The starting design was an antibody Fv modelled against small ribosomal subunit protein uS19c from Ostreococcus tauri. All structures and binding effects here were computed, and however plausible, none was measured.

Target: MARSLKKGPFVADKLMKKIELLHSKGEKTVIQTWSRSSTITPIMIGHTIAVHNGREHIPVFVTDQMVGHKLGEFSPTRTFRGHVKSDKKSKR

Starting design: VH: QVQLVQSGAEVKKPGASVKVSCKASGYTLTSLYMHWVRQAPGQGLEWIGYILIYYGKPYYNQKFKNRVTMTRDTSTSTAYMELSRLRSEDTAVYYCARAFVDTIVRTYYLDIWGQGTTLTVSS VL: DIQMTQSPSSLSASVGDRVTITCKASQSLLSNGNNWLNWYQQKPGKAPKLLIYAASYLQSGVPSRFSGSGSGTDFTLTISPVQAEDFATYYCQQYLKNPATFGAGTKLELK

Predicted structure:
Amino acid sequence: MARSLKKGPFVADKLMKKIELLHSKGEKTVIQTWSRSSTITPIMIGHTIAVHNGREHIPVFVTDQMVGHKLGEFSPTRTFRGHVKSDKKSKR
Amino acid sequence: QVQLVQSGAEVKKPGASVKVSCKASGYTLTSLYMHWVRQAPGQGLEWIGYILIYYGKPYYNQKFKNRVTMTRDTSTSTAYMELSRLRSEDTAVYYCARAFVDTIVRTYYLDIWGQGTTLTVSS
Amino acid sequence: DIQMTQSPSSLSASVGDRVTITCKASQSLLSNGNNWLNWYQQKPGKAPKLLIYAASYLQSGVPSRFSGSGSGTDFTLTISPVQAEDFATYYCQQYLKNPATFGAGTKLELK
């Protein structure tokens, strides 16, 4: 609960509304967004956000490790392998 | 290692309020969801809601309408659930449970539970 | 709300038996490539313990004699072989939609 005078990270208004609605209803549907510049925040953890890369929406399952990064970092504009070493099932 | 330790048993009269605490140890409370679930004597489990710890923003089961309030204090790694205007039917064990986000399966689940807090509501 | 129907409500078994518990949801729990269903074990006076998540994934530290299967609306928890410590009540839980809801439980008793 930081009441810092600094402005918080940018999150597009429409994206934030969609996420809050999913929380309220408990739904697990994929949210589409064009907002590559939105910062990943804790409210997004556990949701899948499909981020447009100029050609298509790339689904991104948000984890706590992604907080603070921008959504566009996970929806590259060309083929990019991403984080291929996330292979073990036990994550605690 | 990772533990949720809840406050002790409570006995209350109808119309009163109760506030149950849930203290986390072995991890930082700030980035996860904390759920609350209750179990009436001899019955199954009932979900009350959860709080997004970072913002302190709760999402409640509609059944509890304006009677439940979930809060947290990140400085003490403690989550709280307050239930007001108590009725005898609120007699139950109240559990806190954390949600763990699994990056491989891309889901989340309640992996660590508190020991439970028994609430008895009687005249 | 999504209703969760467990059967049977209770059953008796001997150590070494294979037991099967079923759970039916009033609507499909399959979304975004996952079945949003958990299985819990609860012993008297204790908090629930997670056994299975996402219908079929075994939680860390849970013995491999527990398994989950099913998709959509029909789910099964199997215990084979049953051990002495497995006599408890078992709950399924959907977490696709709020409110998250649980089955009524299945009590596994020693024959």
């Amino acid at each position: 609960m930081a009441r810092s005078l600094k402005k918080g990270p940018f999150v597009a208004d429409k994206l934030m509304k969609k996420i809050e609605l999913l929380h309220s209803k408990g739904e697990k549907t994929v949210i589409q967004t064009w907002s590559r510049s939105s910062t990943i925040t804790p409210i997004m953890i556990g949701h899948t956000i499909a981020v447009h890369n100029g050609r298509e929406h790339i689904p991104v399952f948000v984890t706590d490790q992604m907080v603070g990064h921008k959504l566009g970092e996970f929806s590259p504009t060309r083929t990019f392998r991403g984080h291929v070493k996330s292979d073990k099932k036990s994550k605690r | 290692q990772v533990q949720l330790v809840q406050s002790g048993a409570e006995v209350k009269k109808p119309g009163a309020s109760v506030k149950v605490s849930c203290k986390a140890s072995g991890y930082t409370l700030t980035s996860l969801y904390m759920h609350w679930v209750r179990q009436a004597p001899g019955q199954g489990l009932e979900w009350i809601g959860y709080i997004l710890i970072y913002y302190g923003k709760p999402y409640y089961n509609q059944k509890f309408k304006n009677r439940v309030t979930m809060t947290r204090d990140t400085s003490t790694s403690t989550a709280y659930m307050e239930l007001s205007r108590l009725r005898s039917e609120d007699t139950a064990v109240y559990y806190c449970a954390r949600a763990f986000v699994d990056t491989i399966v891309r889901t989340y689940y309640l992996d660590i539970w508190g020991q439970g807090t028994t609430l008895t509501v009687s005249s | 709300d999504i209703q969760m129907t467990q059967s049977p409500s209770s059953l008796s078994a001997s150590v070494g038996d294979r037991v099967t518990i079923t759970c039916k949801a009033s609507q499909s729990l399959l979304s975004n490539g996952n079945n949003w269903l958990n299985w819990y074990q609860q012993k008297p006076g204790k908090a629930p313990k997670l056994l299975i998540y996402a219908a079929s994934y075994l939680q860390s530290g849970v013995p491999s004699r527990f398994s989950g299967s099913g998709s959509g609306t029909d789910f099964t928890l199997t215990i084979s072989p049953v051990q002495a410590e497995d006599f408890a009540t078992y709950y399924c839980q959907q977490y696709l939609k709020n409110p998250a809801t649980f089955g009524a439980g299945t009590k596994l008793e020693l024959k």

Numbering is sequential along each chain. Binder residues are marked VH or VL, and unmarked residues belong to the target.

VH Y33, Y50 and Y59 gathered around target H23, with VH K57 salt-bridged to E20. VH L52, Y54 and Y55 covered the hydrophobic pair P42 and I43, while CDR-H3 lay across I45, F61 and T63 and reached the target's tail. VH Y108 and VL W36, Y95 and L96 surrounded K28, and VL N98 hydrogen-bonded to the backbone of H23 and K25.

Step 1 combined VH F100K with VL Y57D and left predicted affinity about the same. VH position 100 had no steady contact with either side chain. VL Y57 had rested against K89, and the shorter aspartate formed no lasting salt bridge in its place, despite the complementary charge. Neither swap was kept.

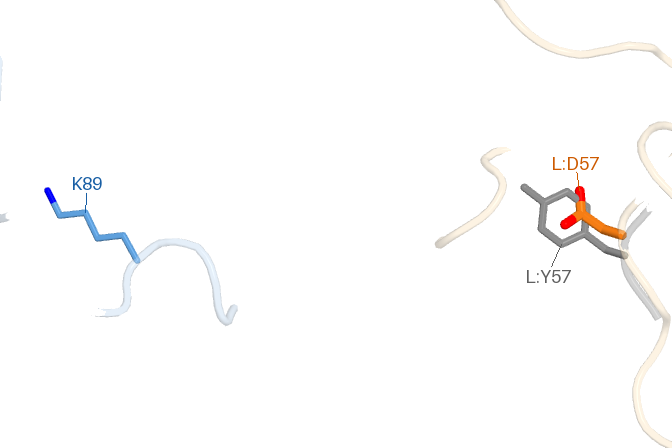
VL Y57D near K89, with the old side chain in gray, the new one in orange and the target in blue. Here and below, any dashes link polar atoms that lie close in one sampled model; the text goes by what most predictions agree on, which may be fewer bonds.

Step 2, VH Y54K, was predicted to be harmless but no help, and was set aside. The tyrosine had packed against P42, whereas the lysine found no stable partner. The binder also adopted a different pose, making the value of that one contact hard to judge.

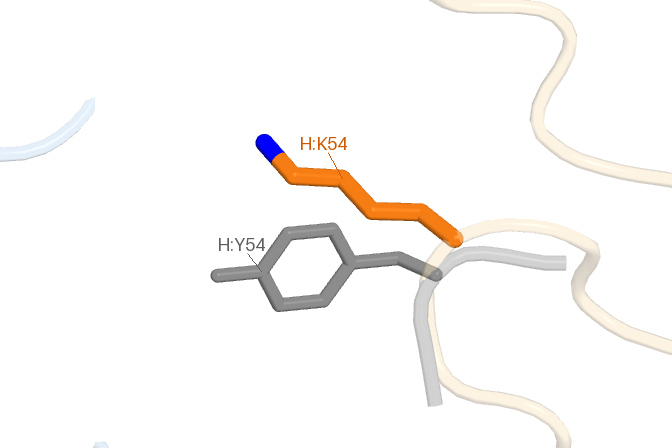
VH Y54K, with the old binder laid onto the new pose.

In step 3, VL K97N made little difference to predicted binding. The lysine had only grazed K25, G26 and E27, while the asparagine formed a backbone-to-backbone hydrogen bond with G26. Losses elsewhere, including the bond from VL N32 to T48, may have offset it. The starting design remained the running best.

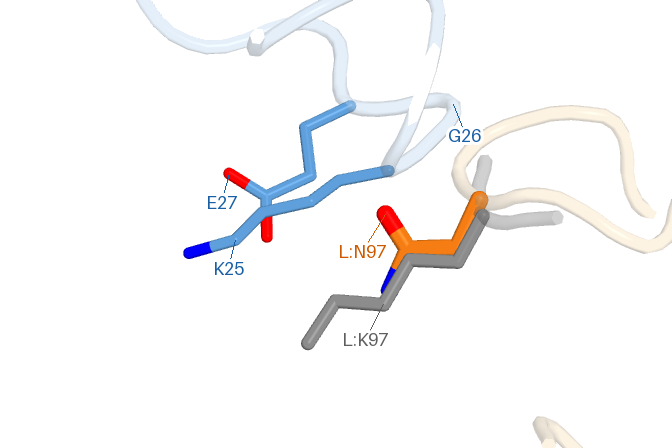
VL K97N beside K25, G26 and E27.

Step 4 paired VH I104S with VH Y108E, and the design was predicted to bind much more weakly. VH I104 had lain against D87, K88 and K89, and VH Y108 had hydrogen-bonded to K28 while packing against it and G46. No reliable pose emerged afterwards. Both swaps removed nonpolar surface, a plausible cause, but their effects could not be separated. Both were dropped.

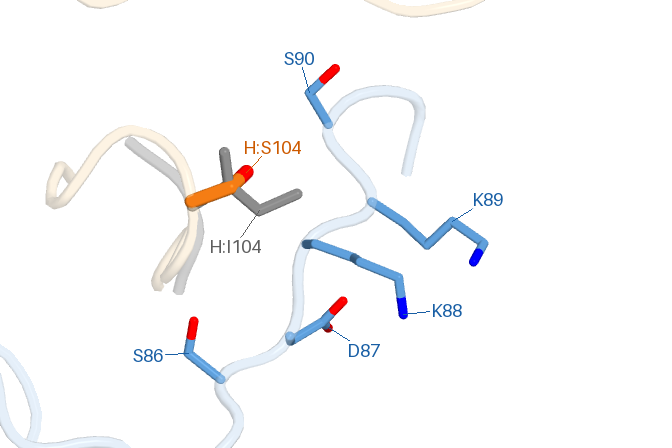
VH I104S with the target stretch from S86 to S90.

Step 5, VH Y33K with VL N98E, was predicted to weaken binding greatly and was discarded. VH Y33 had packed against H23 and bonded to the backbone of I45, while VL N98 had held the backbone of H23 and K25. The new complex was too uncertain to interpret. Backbone hydrogen bonds need precise geometry, which either charged replacement may have upset.

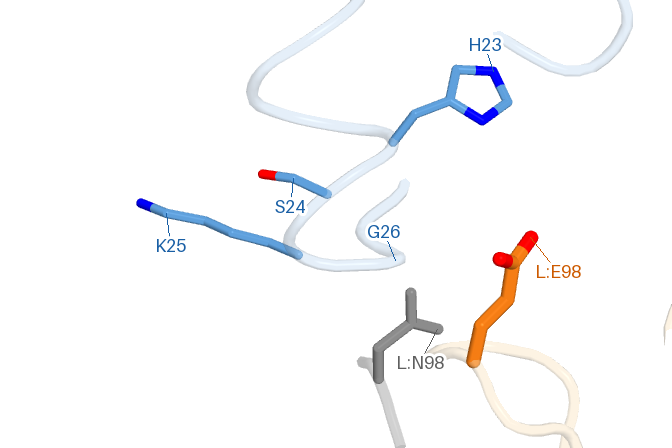
VL N98E beside H23, S24, K25 and G26.

With VH R106P in step 6, predicted affinity decreased. The arginine had packed against F61, and the proline variant could not be placed with confidence. Proline restricts the backbone and lacks an extended side chain, so it may have cost both loop shape and packing. It was not kept.

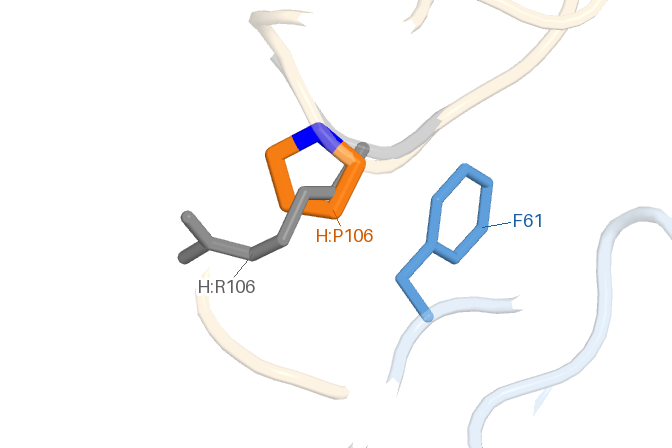
VH R106P near F61.

Step 7 combined VH T103P with VH R106E and was predicted to strengthen binding. The proline only brushed T63, where threonine had packed, and the glutamate preserved the contact with F61. VH Y50 also gained packing against H23. Since arginine and glutamate both lay against F61, that contact probably relied on their methylene groups more than their charge. Proline may have stiffened the loop, and an acid may suit this basic target, but neither swap was tested alone. The pair became the running best.

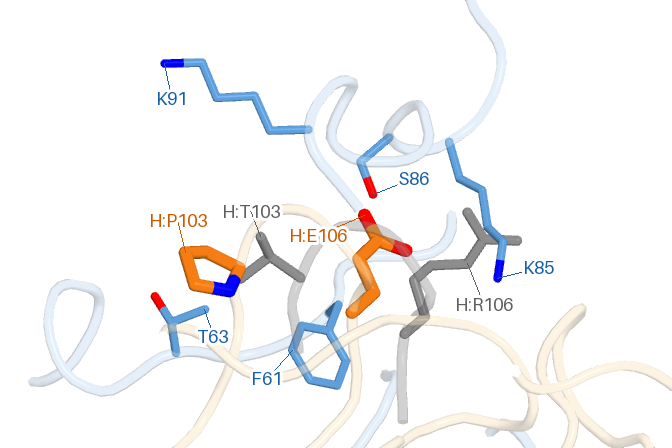
VH T103P and VH R106E with F61, T63, K85, S86 and K91.

Step 8, VH Y108L, was predicted to be very harmful and was dropped. The tyrosine had packed against K28 and G46 and hydrogen-bonded to K28, and leucine gave no dependable pose. This single swap suggested that hydrophobicity was not enough here, and that the ring, its hydroxyl or both were needed.

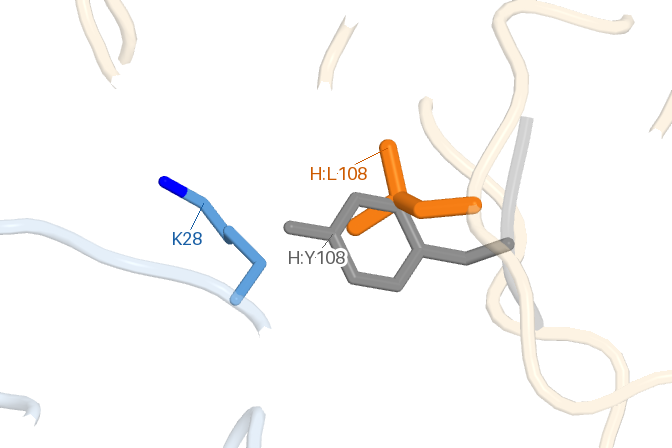
VH Y108L near K28, with the old binder laid onto the new pose.

In step 9, VL W36E left predicted affinity roughly level and was not adopted. The tryptophan had leaned on K28, but the glutamate made no persistent contact. Hydrogen bonds to K28 from VH Y108 and VL L96 also disappeared. New VH packing against H23, I45 and D64 may have compensated.

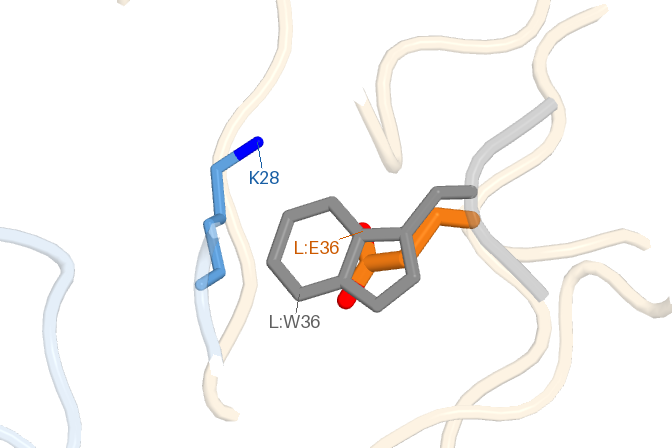
VL W36E near K28.

Predicted affinity fell sharply with VH D102F in step 10. In the running best, the aspartate formed a salt bridge with K89, and the phenylalanine variant had no trustworthy pose. The bridge need not have been the cause, since a bulky ring replacing a small polar group could also have distorted CDR-H3. The aspartate stayed.

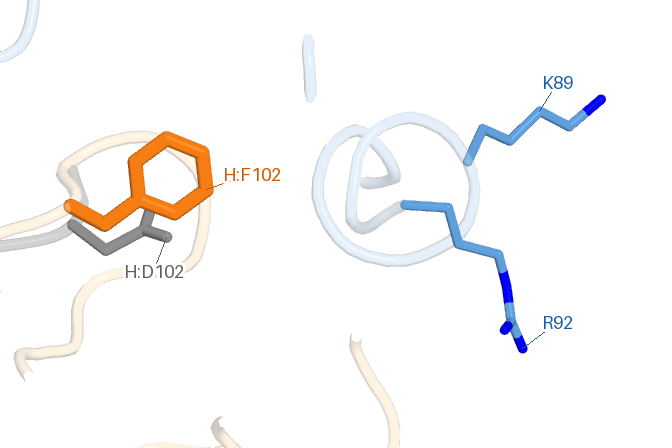
VH D102F with K89 and R92.

Step 11, VH V101T, was predicted to be neutral. Valine had packed against I45, F61 and T63. Threonine, similar in shape, kept I45 and T63, lost F61 and hydrogen-bonded to D64. The pose shifted and the bridge from VH D102 to K89 vanished at no net cost, suggesting that the bridge itself was dispensable. Valine was retained.

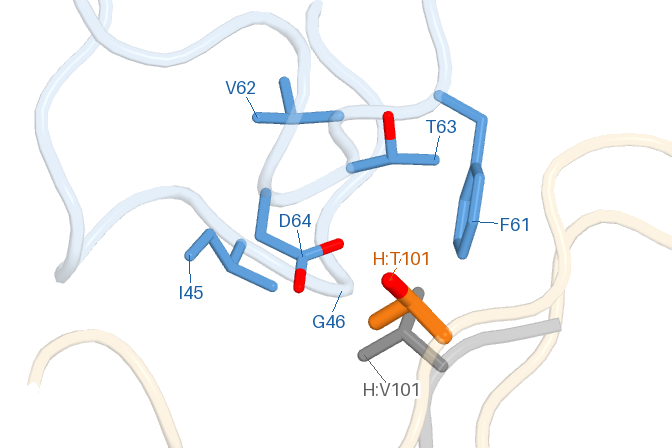
VH V101T among I45, F61, T63 and D64.

With VH Y55F in step 12, the design was predicted to bind about as tightly as the running best, which stood. Both rings packed against P42 and I43, although the pose moved and contacts with K89 were lost. This nonpolar patch apparently had little need for the hydroxyl.

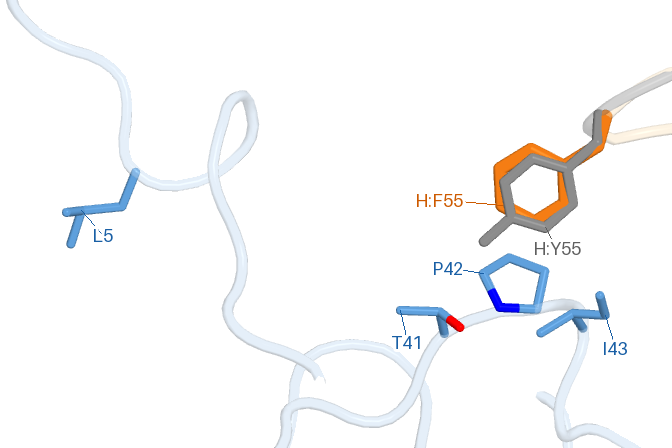
VH Y55F with L5, T41, P42 and I43.

Step 13, VH Y59P, was predicted to weaken binding and was rejected. Tyrosine had packed against H23 and S24, which proline scarcely reached. The hydrogen bond from VH Y50 to H23 and the salt bridge from VH K57 to E20 went too. Losing the ring and constraining the backbone probably loosened the hold of CDR-H2 on this helix.

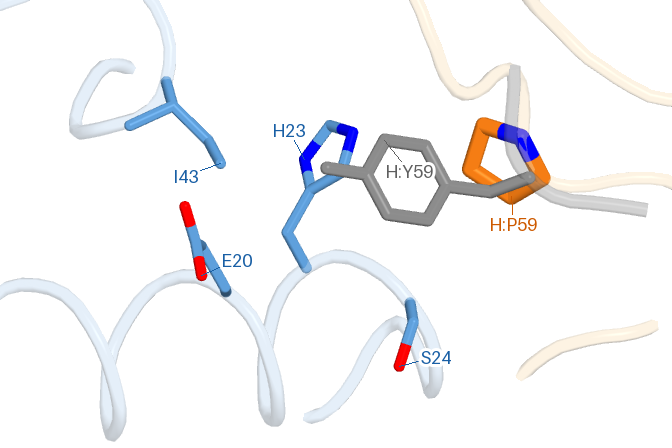
VH Y59P with E20, H23, S24 and I43.

Step 14 joined VH P58A to VH I104R, with no clear change in predicted affinity. VH position 58 made no stable contact before or after. VH I104 had packed against K89, whereas arginine merely skimmed K91, perhaps because the lysine-rich tail offered little to another positive charge. The pose shifted, trading the salt bridges to E20 and K89 for hydrogen bonds to H23, T41 and I43. Neither swap was carried forward.

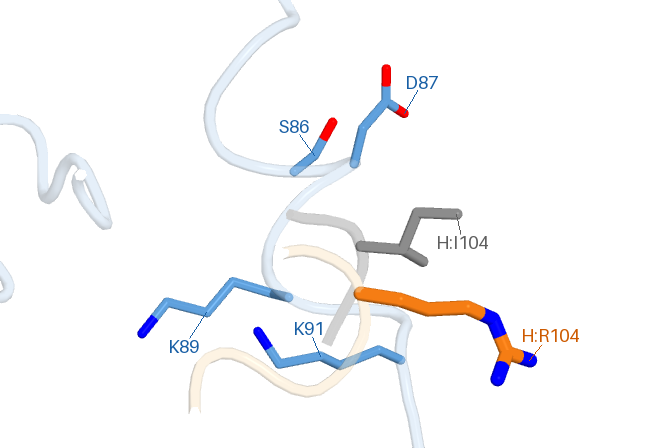
VH I104R with S86, D87, K89 and K91.

Step 15, VH P103S, was predicted to be harmless, without any gain. Proline had touched T63 only lightly, and serine did the same with F61 and T63. This argued against proline's rigidity being essential to the gain in step 7, though proline stayed in the running best.

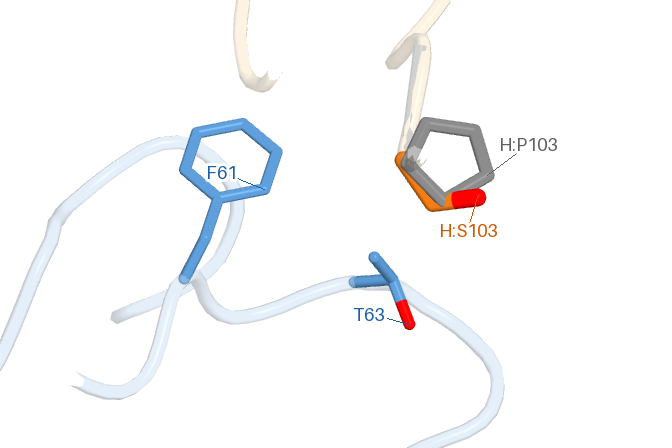
VH P103S near F61 and T63.

In step 16, VL L96V increased predicted affinity and entered the running best. Leucine had packed against K28 and bonded to it through the binder's backbone, while valine only brushed G26, E27 and K28. Nearby, VL N98 gained a hydrogen bond to the backbone of S24, and VH L52 replaced VH Y50 in packing against H23. The valine's own contacts did not explain the gain, but a smaller, beta-branched residue may have let CDR-L3 settle better.

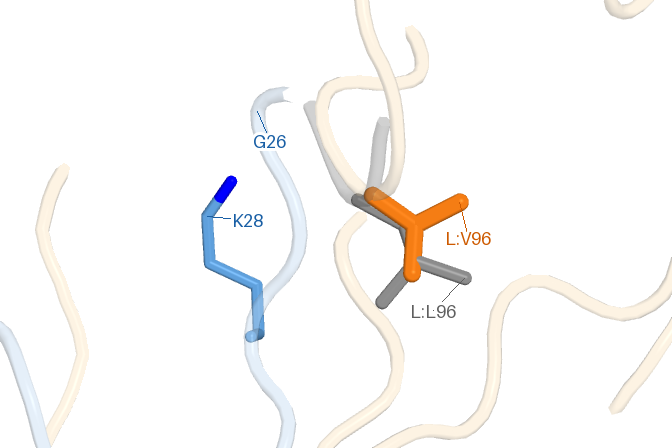
VL L96V beside G26 and K28.

Step 17, VH S31L, gave a design predicted to bind more tightly. Serine had made no steady contact, whereas leucine packed against P42 and D64. The longer nonpolar side chain probably extended coverage of the hydrophobic patch, outweighing the loss of the contact between VH L52 and H23. This became the running best.

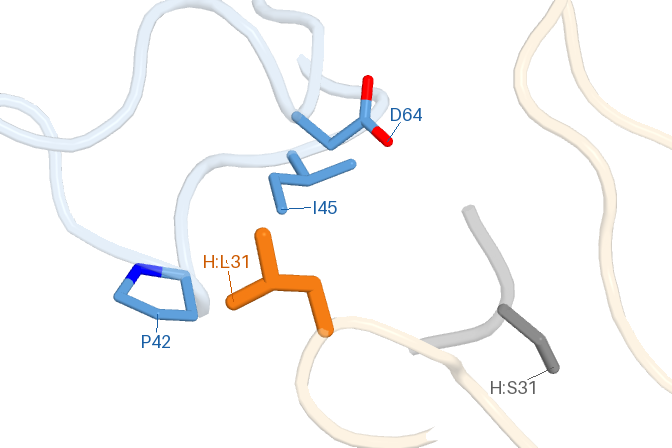
VH S31L with P42, I45 and D64, the old binder laid onto the new pose.

Step 18 combined VH P103L with VH T107F and was predicted to be strongly harmful. Both original residues had grazed F61, and the proline also T63. With the larger side chains, no convincing pose was found. CDR-H3 may have lacked room for the bulk, although neither swap could be singled out. Both were dropped.

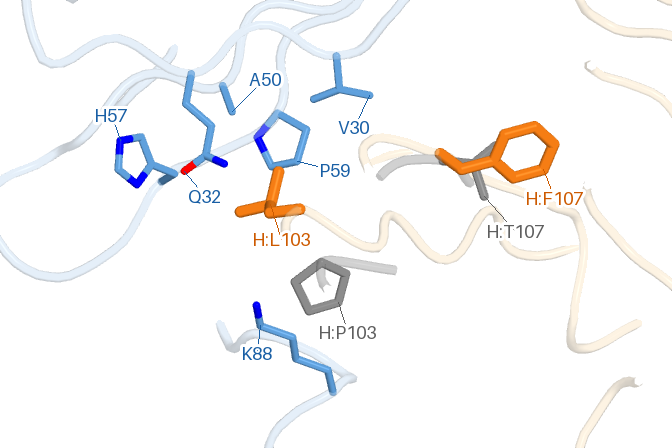
VH P103L and VH T107F with V30, Q32, A50, H57, P59 and K88, the old binder laid onto the new pose.

With VL S31E in step 19, predicted affinity decreased greatly, and the swap was discarded. Serine had made only glancing contact with K28 and T29, and the glutamate variant could not be reliably positioned. Such slight contacts did not explain so large a loss, though a longer, charged side chain may have fitted poorly there.

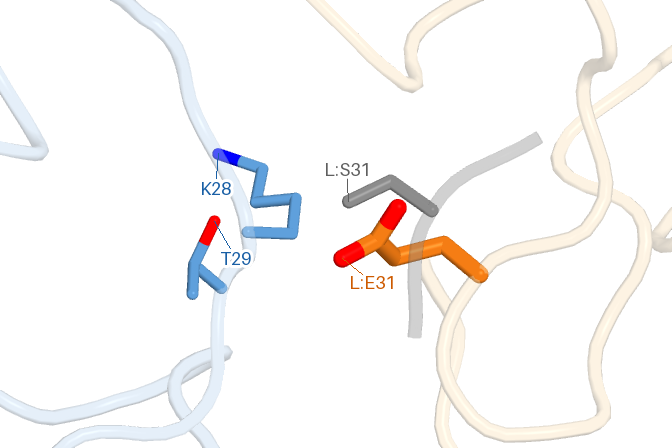
VL S31E near K28 and T29.

The overall best was the design from step 17, carrying VH S31L, T103P and R106E with VL L96V. It was predicted to bind far more tightly than the start, with moderate confidence in its modelled interface.

Final design: VH: QVQLVQSGAEVKKPGASVKVSCKASGYTLTLLYMHWVRQAPGQGLEWIGYILIYYGKPYYNQKFKNRVTMTRDTSTSTAYMELSRLRSEDTAVYYCARAFVDPIVETYYLDIWGQGTTLTVSS VL: DIQMTQSPSSLSASVGDRVTITCKASQSLLSNGNNWLNWYQQKPGKAPKLLIYAASYLQSGVPSRFSGSGSGTDFTLTISPVQAEDFATYYCQQYVKNPATFGAGTKLELK

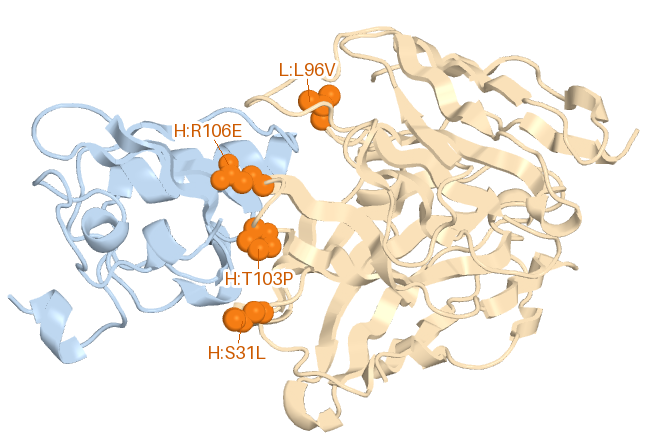
The whole final complex, with the target in pale blue, the binder in pale orange and the side chains that differ from the start as orange spheres.

Taken together, the predictions favored a binder that held the helix around H23, the loop around K28 and the hydrophobic surface spanning P42, I43, I45 and F61. At the helix, they favored tyrosine at VH 59, supported by VH Y33, Y50 and K57. At the loop, they favored tyrosine at VH 108 and valine over leucine at VL 96, with VL N98 bonding to the target backbone. VH Y33 and VL N98 were changed only together, so their separate importance remained open.

On the hydrophobic surface, the predictions favored leucine at VH 31 and accepted tyrosine or phenylalanine at VH 55 and valine or threonine at VH 101. They also favored glutamate at VH 106 alongside proline or serine at VH 103. Contacts with K89 in the tail appeared expendable.

The predictions argued against proline at VH 59 or 106, leucine at VH 108, glutamate at VL 31, and bulky hydrophobic residues at VH 102 or at VH 103 and 107 together. No design that added an acid near K28 improved predicted binding, so shape and hydrogen-bond geometry seemed better guides there than opposite charge.